The starting design is an 89-residue minibinder that lays its first and third helices against the target, a Cys-tRNA(Pro)/Cys-tRNA(Cys) deacylase from Lactobacillaceae. All structures and effects on binding described here are computed predictions, not laboratory measurements.

Target sequence: MSKKKTKISKTLVEKMLDQQKIAYQSIIAPTVKDGDVDSLDTANFPQHTTTIYKTLVLKGTENAILVGVVPLDKHLSYKKLCQLSGDKKVHLLPLKDLEKTTGYVHGANTPIGIYDKLKVPIFYDQQANSEDEIIVSAGKVGRSVQIKVSDLVNITAGKFGDIAEEK

Starting binder sequence: MESQKEIEKKAIRAFERYLKLVEKTKDPEELIKEFKKILKILKESLKGANPELMIVILRLIAAIEDYLEYLERRLKEEEEDFWEDEEEQ

Modelled complex:
């Protein structure tokens, strides 16, 4: 059967947000947009004030899995994350283990889907606490959501902290 | 001139090359060298990308840069990590 061309389906993350009645805007890359996007609430990019965040999955000495969410243009500080999480040492989850552990491929990690699956600690950089909305992955390459920070932190049981450093 | 679809395909192929290298290559110094080549391709792709595609490409760049930084830190800190392991006993 040939590729369907009529509508772009929602990601699992977007379906979760719908089920919880949380507002968000979908951001879809050009190849994905070849389908019909009328059924999606898409964000108008570029958003001059909306920061893109990345989601990093780590192993720690006390927490088997934990997650850091920081601005895309910054580094996650392992030392500061340890101070917040109580781990003596953390390191990135080996990429060979990432998808089988989290359900997400490298480059598409999402705090929403990871928390839903694993219920692990999620830490947001303090910069997010000063912003109304941020952009995070929707769990597939080319798919993101723009969402209120208060909603994101609440549904992921997240905690804010100073965990980023300049590149 | 490249279309947005062509730019996206090039970026995705570069990222797939990165993922294969991570899977198959064990030498951190070889990975760092190859990652820098792939990053150059991705960063060049940004110049022609529309805003929605820029989000995709920037996320792929950040994923590679974070792993590159991890590898570089591990190479510098191996002796310090050794001492920390002894303290756990």
């Amino acid at each position: 059967m040939s590729k369907k061309k009529t509508k772009i389906s929602k990601t699992l993350v977007e379906k979760m947000l719908d089920q919880q009645k949380i507002a968000y805007q979908s951001i879809i890359a050009p190849t994905v947009k070849d389908g019909d996007v009328d059924s999606l609430d898409t964000a108008n990019f570029p958003q001059h004030t909306t920061t893109i965040y990345k989601t990093l999955v780590l192993k720690g000495t006390e927490n088997a899995i934990l997650v850091g969410v920081v601005p895309l243009d910054k580094h996650l500080s392992y030392k500061k994350l340890c101070q917040l999480s109580g781990d003596k040492k953390v390191h990135l989850l080996p990429l060979k283990d990432l998808e089988k552990t989290t359900g997400y491929v490298h480059g598409a990690n999402t705090p929403i889907g990871i928390y839903d699956k694993l219920k692990v600690p999620i830490f947001y950089d303090q910069q997010a606490n000063s912003e109304d909305e941020i952009i995070v992955s929707a769990g597939k390459v080319g798919r993101s959501v723009q969402i209120k920070v208060s909603d994101l932190v609440n549904i992921t049981a997240g905690k804010f902290g100073d965990i980023a450093e300049e590149k | 001139m490249e279309s947005q679809k062509e730019i996206e395909k090039k970026a995705i192929r570069a990222f797939e090359r990165y993922l294969k290298l991570v899977e198959k290559t064990k030498d951190p110094e070889e990975l760092i060298k190859e990652f820098k080549k792939i990053l150059k391709i991705l960063k060049e792709s940004l110049k022609g990308a529309n805003p929605e595609l820029m989000i995709v490409i920037l996320r792929l760049i950040a994923a590679i840069e974070d792993y590159l930084e991890y590898l570089e830190r591990r190479l510098k800190e191996e002796e310090e990590d050794f001492w920390e392991d002894e303290e756990e006993q």

The binder's first helix reaches from target Pro30 and Thr31 to target His106, around which it gathers Phe15, Tyr18 and Leu19. The third helix begins with hydrophobic contacts through Ile55 and Val56, then crosses more polar ground, where its Glu65 and Asp66 form salt bridges with target Lys167 and Lys54, respectively. This design is the first baseline.

The first candidate carries E69H, in the third helix, and is predicted to improve binding. The original glutamate hydrogen-bonds to target His75. The histidine rests against that ring and hydrogen-bonds to target Glu165, while the backbone of binder Ala63 gives up a hydrogen bond to target His106. A polar ring plausibly suits this spot better than a carboxylate close to another acid. E69H enters the baseline.

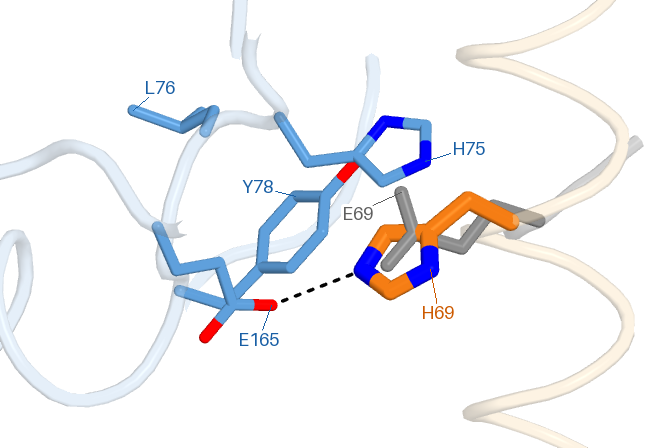
E69H is shown with target His75, Tyr78 and Glu165, with the old side chain in gray, the new one in orange and target residues in blue. The close-ups each come from a single predicted structure, whose polar contacts are dashed; the text goes by what most predictions agree on, which may be fewer bonds.

A63S, in the same helix, leaves predicted binding about where it was. Alanine and serine both just graze target His106 and Gly107, and the added hydroxyl finds no hydrogen-bond partner on the target. The baseline keeps alanine.

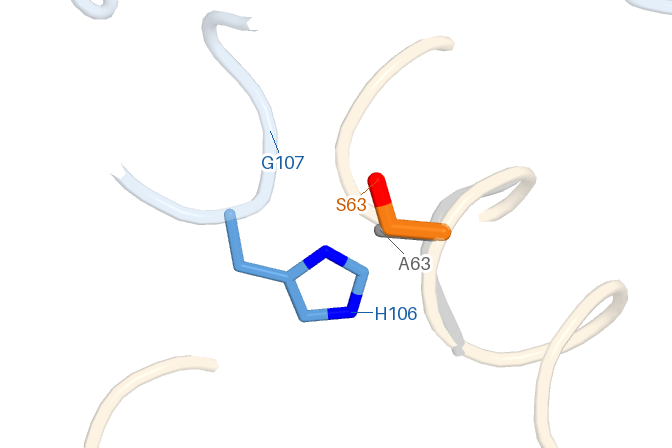
A63S is shown beside target His106 and Gly107.

With D66W comes a large predicted loss. Binder Asp66 lies against target Lys54 and Leu56, pairing with the lysine's charge and hydrogen-bonding to target His75. The mutant cannot be placed reliably on the target, so its contacts are unknown. Tryptophan cannot supply the salt bridge, however, and may be too bulky for the site. The aspartate stays.

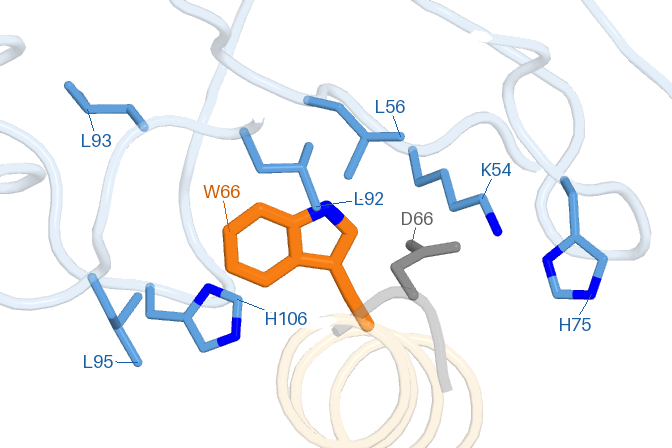
D66W is shown among target residues including Lys54, Leu56, His75 and Leu92.

The next candidate combines K5Y, E65Y and Q89W and is predicted to impair binding severely. In the third helix, binder Tyr65 forfeits the glutamate's salt bridge to target Lys167 and finds no replacement. Binder Tyr5 loses a faint contact with target Lys33, and the terminal position 89 has no lasting contact in either form. The hydrogen bond from binder His69 to target Glu165 also disappears, although the backbone bond to target His106 returns. The missing salt bridge is a likely cause, but it is not tested alone. All three mutations are discarded.

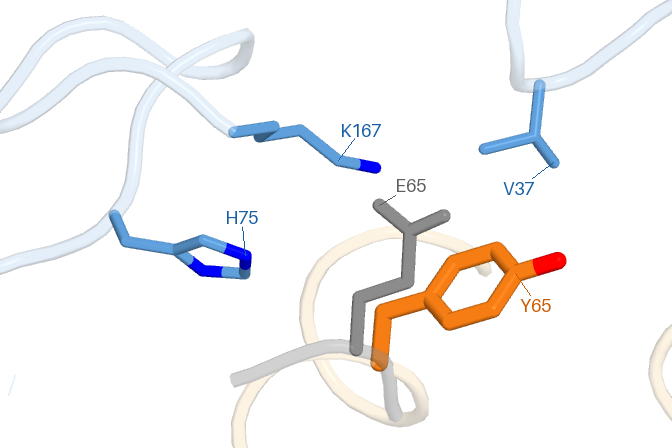
E65Y is shown with target Val37, His75 and Lys167.

Pairing L19I with A63F gives a large predicted loss, and neither is retained. In the binder's first helix, isoleucine touches target His106 as leucine does. Binder Phe63 presses on target His106 and Gly107, which alanine only skims. The ring may crowd a place where the helix runs close to the target, though the altered branching at position 19 could also contribute.

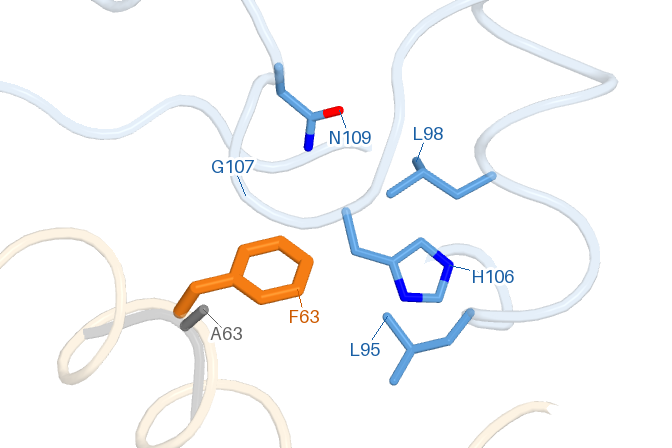
A63F is shown with target Leu95, Leu98, His106 and Gly107.

R73K makes no appreciable difference to predicted binding. Either side chain leans from the third helix onto target Tyr78, suggesting that a long, positively charged arm serves whichever group ends it. Arginine remains in the baseline.

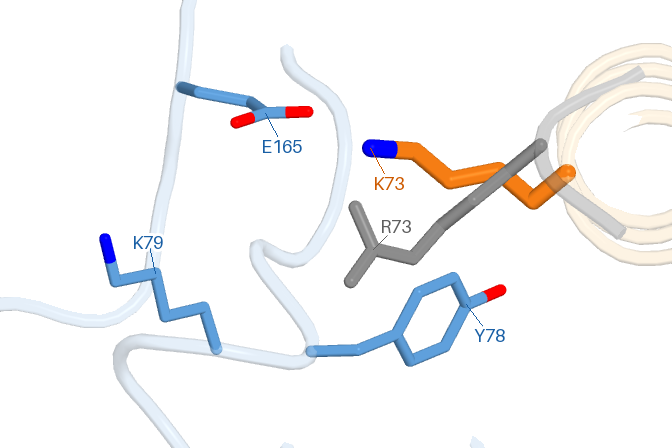
R73K is shown near target Tyr78, Lys79 and Glu165.

Together, E8A and R59Q are predicted to improve binding. In the first helix, Glu8 hydrogen-bonds to the backbone of target Thr31, whereas alanine merely brushes that stretch. In the third, Gln59 keeps the arginine's hydrogen bond to target Ser144 but loses its bond to the backbone of target Tyr53 and its contact with target Ser137. Binder Val56 meanwhile settles against target Ala29. The contacts do not readily explain the gain; one possibility is that the two charged groups cost more to strip of water than their hydrogen bonds repay. Both mutations are carried forward, their separate contributions unknown.

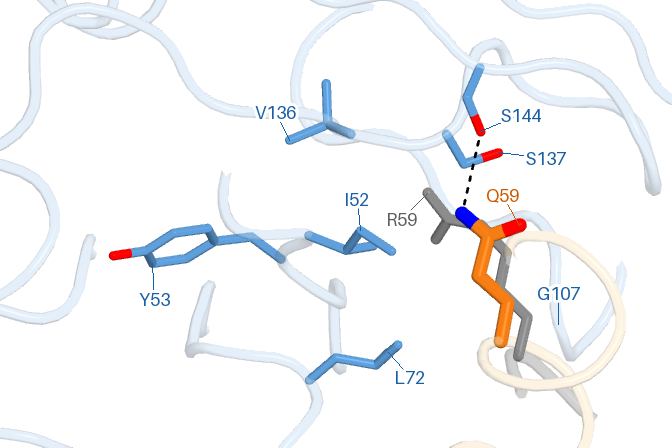
R59Q is shown with target Ile52, Tyr53, Ser137 and Ser144.

A candidate bearing Y18V and H69T suffers a large predicted loss. Binder Tyr18 reaches from the first helix to target Leu95 and His106, hydrogen-bonding to the latter, and the shorter valine holds neither. Binder Thr69 scarcely meets target His75 and lacks the bond to target Glu165. Binder Leu19 and Tyr70 lose contacts too, and a few new ones elsewhere do not compensate. Either ring, or both, may be needed to span the gap, and the baseline keeps both.

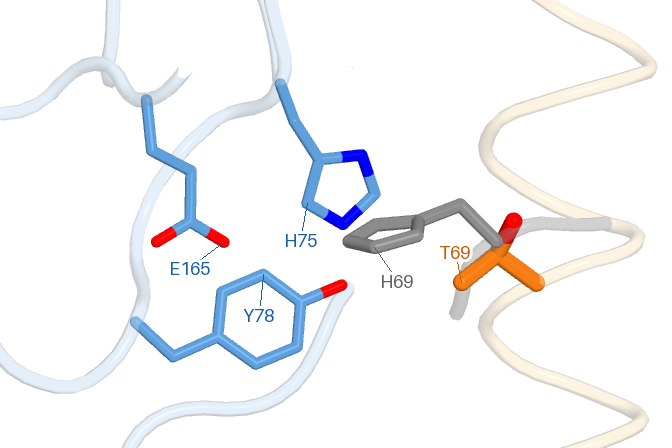
H69T is shown beside target His75, Tyr78 and Glu165.

The combination of N50I, V56M and E84F yields a predicted gain. In the binder loop before the third helix, Ile50 meets target Pro30, where asparagine has no stable contact. Binder Met56 preserves the valine's contacts with target Ala29 and Gly142 and extends to target Val141. Nearby, binder Ile55 picks up target Ile135, and binder Leu60 picks up target Val141. Binder position 84 stays out of the interface, so a broader hydrophobic patch is the likeliest explanation, although no mutation is isolated. All three join the baseline.

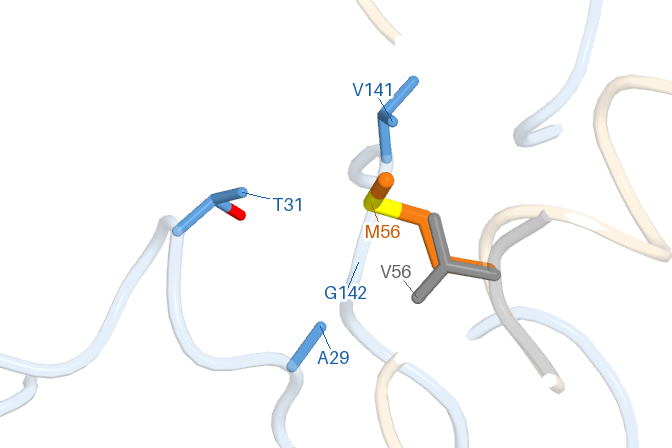
V56M is shown with target Ala29, Thr31, Val141 and Gly142.

Predicted binding holds steady under K5E and F82L. Binder Glu5 comes just within reach of target Thr31 and Val32, where the baseline's lysine has no persistent partner. Position 82, far along the third helix, does not engage the target with either side chain. Neither mutation is adopted.

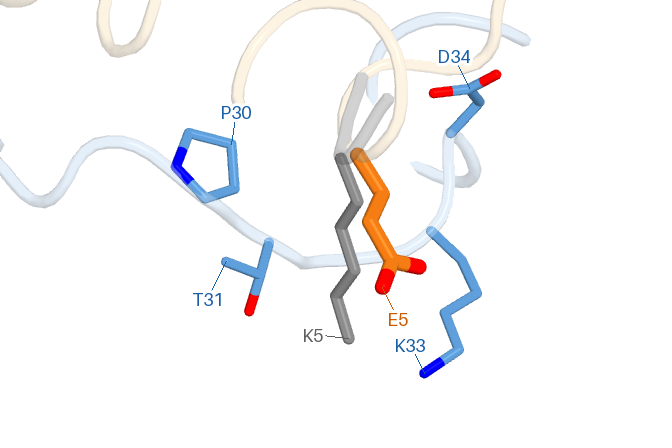
K5E is shown near target Pro30, Thr31, Lys33 and Asp34.

L19H, L58V and A63E are jointly predicted to impair binding. Binder His19 still touches target His106, binder Val58 sits against target Leu72, and binder Glu63 bears on target His106 and Gly107. Binder Phe15 and Gln59 gain contacts, but Tyr18 loses its packing against target His106 and Leu60 parts from target Val141. As with phenylalanine, a larger residue at binder position 63 may disturb the fit, though the accompanying mutations again prevent a firm assignment. The baseline stands.

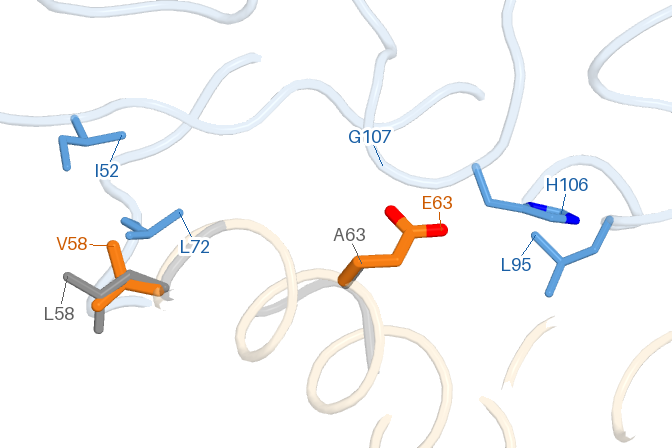
A63E and L58V are shown with target Ile52, Leu72, His106 and Gly107.

On its own, K5E is essentially neutral for predicted binding and is not kept. Neither lysine nor glutamate holds a contact here, which probably explains why the charge can be reversed. Binder Ile55 slips away from target Ile135 at no evident cost.

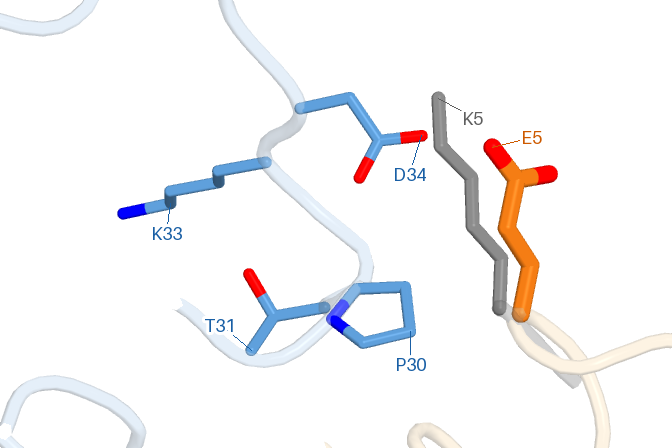
K5E is shown with target Pro30, Thr31, Lys33 and Asp34.

Introducing L58K, Q59E and D66F into the third helix produces a steep predicted loss. Binder Lys58, like the leucine, only grazes target Ile52 and Leu72, but brings a charge near these nonpolar groups. Binder Glu59 keeps the hydrogen bond to target Ser144 and also touches target Ile52. Binder Phe66 contacts target Leu56 and Leu92 but abandons the salt bridge to target Lys54, and binder Tyr70 and Arg73 lose packing farther along. The result agrees with D66W in suggesting that the aspartate matters, though the two new charges may share the blame. None is carried forward.

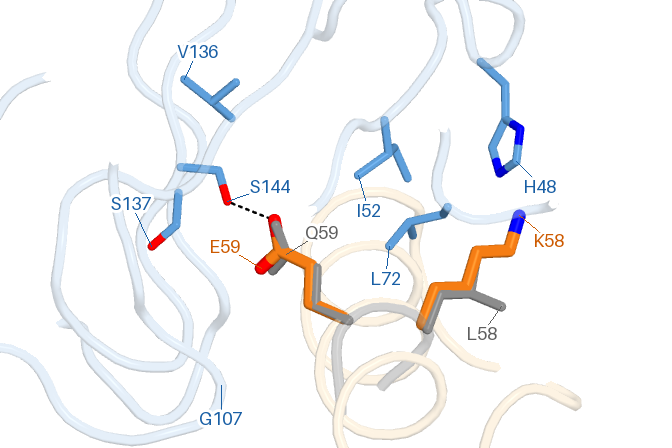
Q59E and L58K are shown with target Ile52, Leu72, Ser137 and Ser144.

I55V brings neither a predicted gain nor a loss. Near the start of the third helix, valine retains the contacts with target Ile27 and Ile52 and exchanges target Ile135 for Phe45. This hydrophobic surface appears to accept either branched side chain, and isoleucine stays.

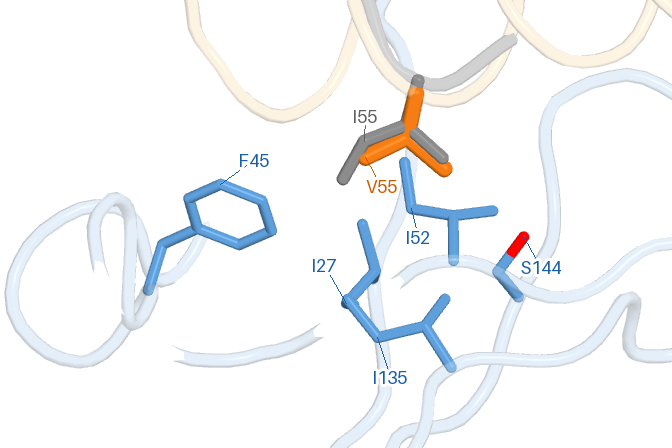
I55V is shown among target Ile27, Phe45, Ile52 and Ile135.

With Y67D and E86D, both in the third helix, predicted binding is about unchanged. Binder Asp67 gives up the tyrosine's contact with target Leu95 and only skims target His106, while position 86 stays unengaged. Binder Leu19 and Ile55 each lose some packing, but Tyr18 gains contact with target Leu95, perhaps making up for the missing ring. The baseline is retained.

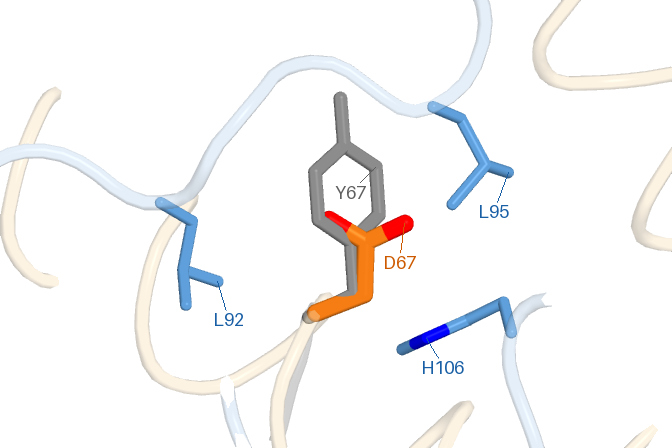
Y67D is shown beside target Leu92, Leu95 and His106.

The best design is therefore the baseline carrying E8A, N50I, V56M, R59Q, E69H and E84F. It shows a large predicted gain over the starting design, and its interface is modelled with confidence.

Final binder sequence: MESQKEIAKKAIRAFERYLKLVEKTKDPEELIKEFKKILKILKESLKGAIPELMIMILQLIAAIEDYLHYLERRLKEEEEDFWFDEEEQ

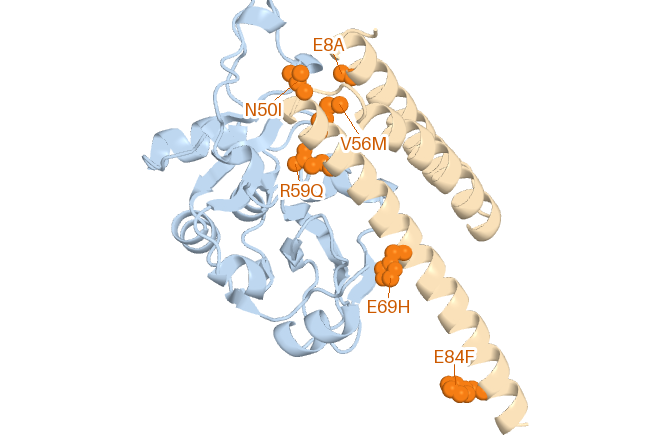
The whole final complex is shown with the target in pale blue, the binder in pale orange and the side chains that differ from the start as orange spheres.

Against this target, the predictions favor a binder with hydrophobic side chains at positions 50, 53, 55, 56 and 60, covering target Ile27, Ala29, Pro30, Ile52 and Val141. Beside that patch, a neutral glutamine at binder position 59 suffices to hydrogen-bond to target Ser144. Farther along, they favor aspartate at 66 for target Lys54, probably an acid at 65 for target Lys167, and histidine at 69 against target His75, the only gain traced to a single mutation. Binder Tyr70 and Arg73 cover target Tyr78, while binder Phe15, Tyr18 and Leu19 supply aromatic and nonpolar surface around target His106.

Binder position 63 appears best kept small, as alanine or serine. Positions 55 and 73 accept conservative changes, and positions 5 and 67 tolerate an acid. The predictions argue most directly against a bulky aromatic in place of binder Asp66. On the weaker evidence of combined mutations, they also discourage removing the acid at 65, enlarging residue 63, trading the rings at 18 and 69 for short side chains, and placing charges at 58 and 59.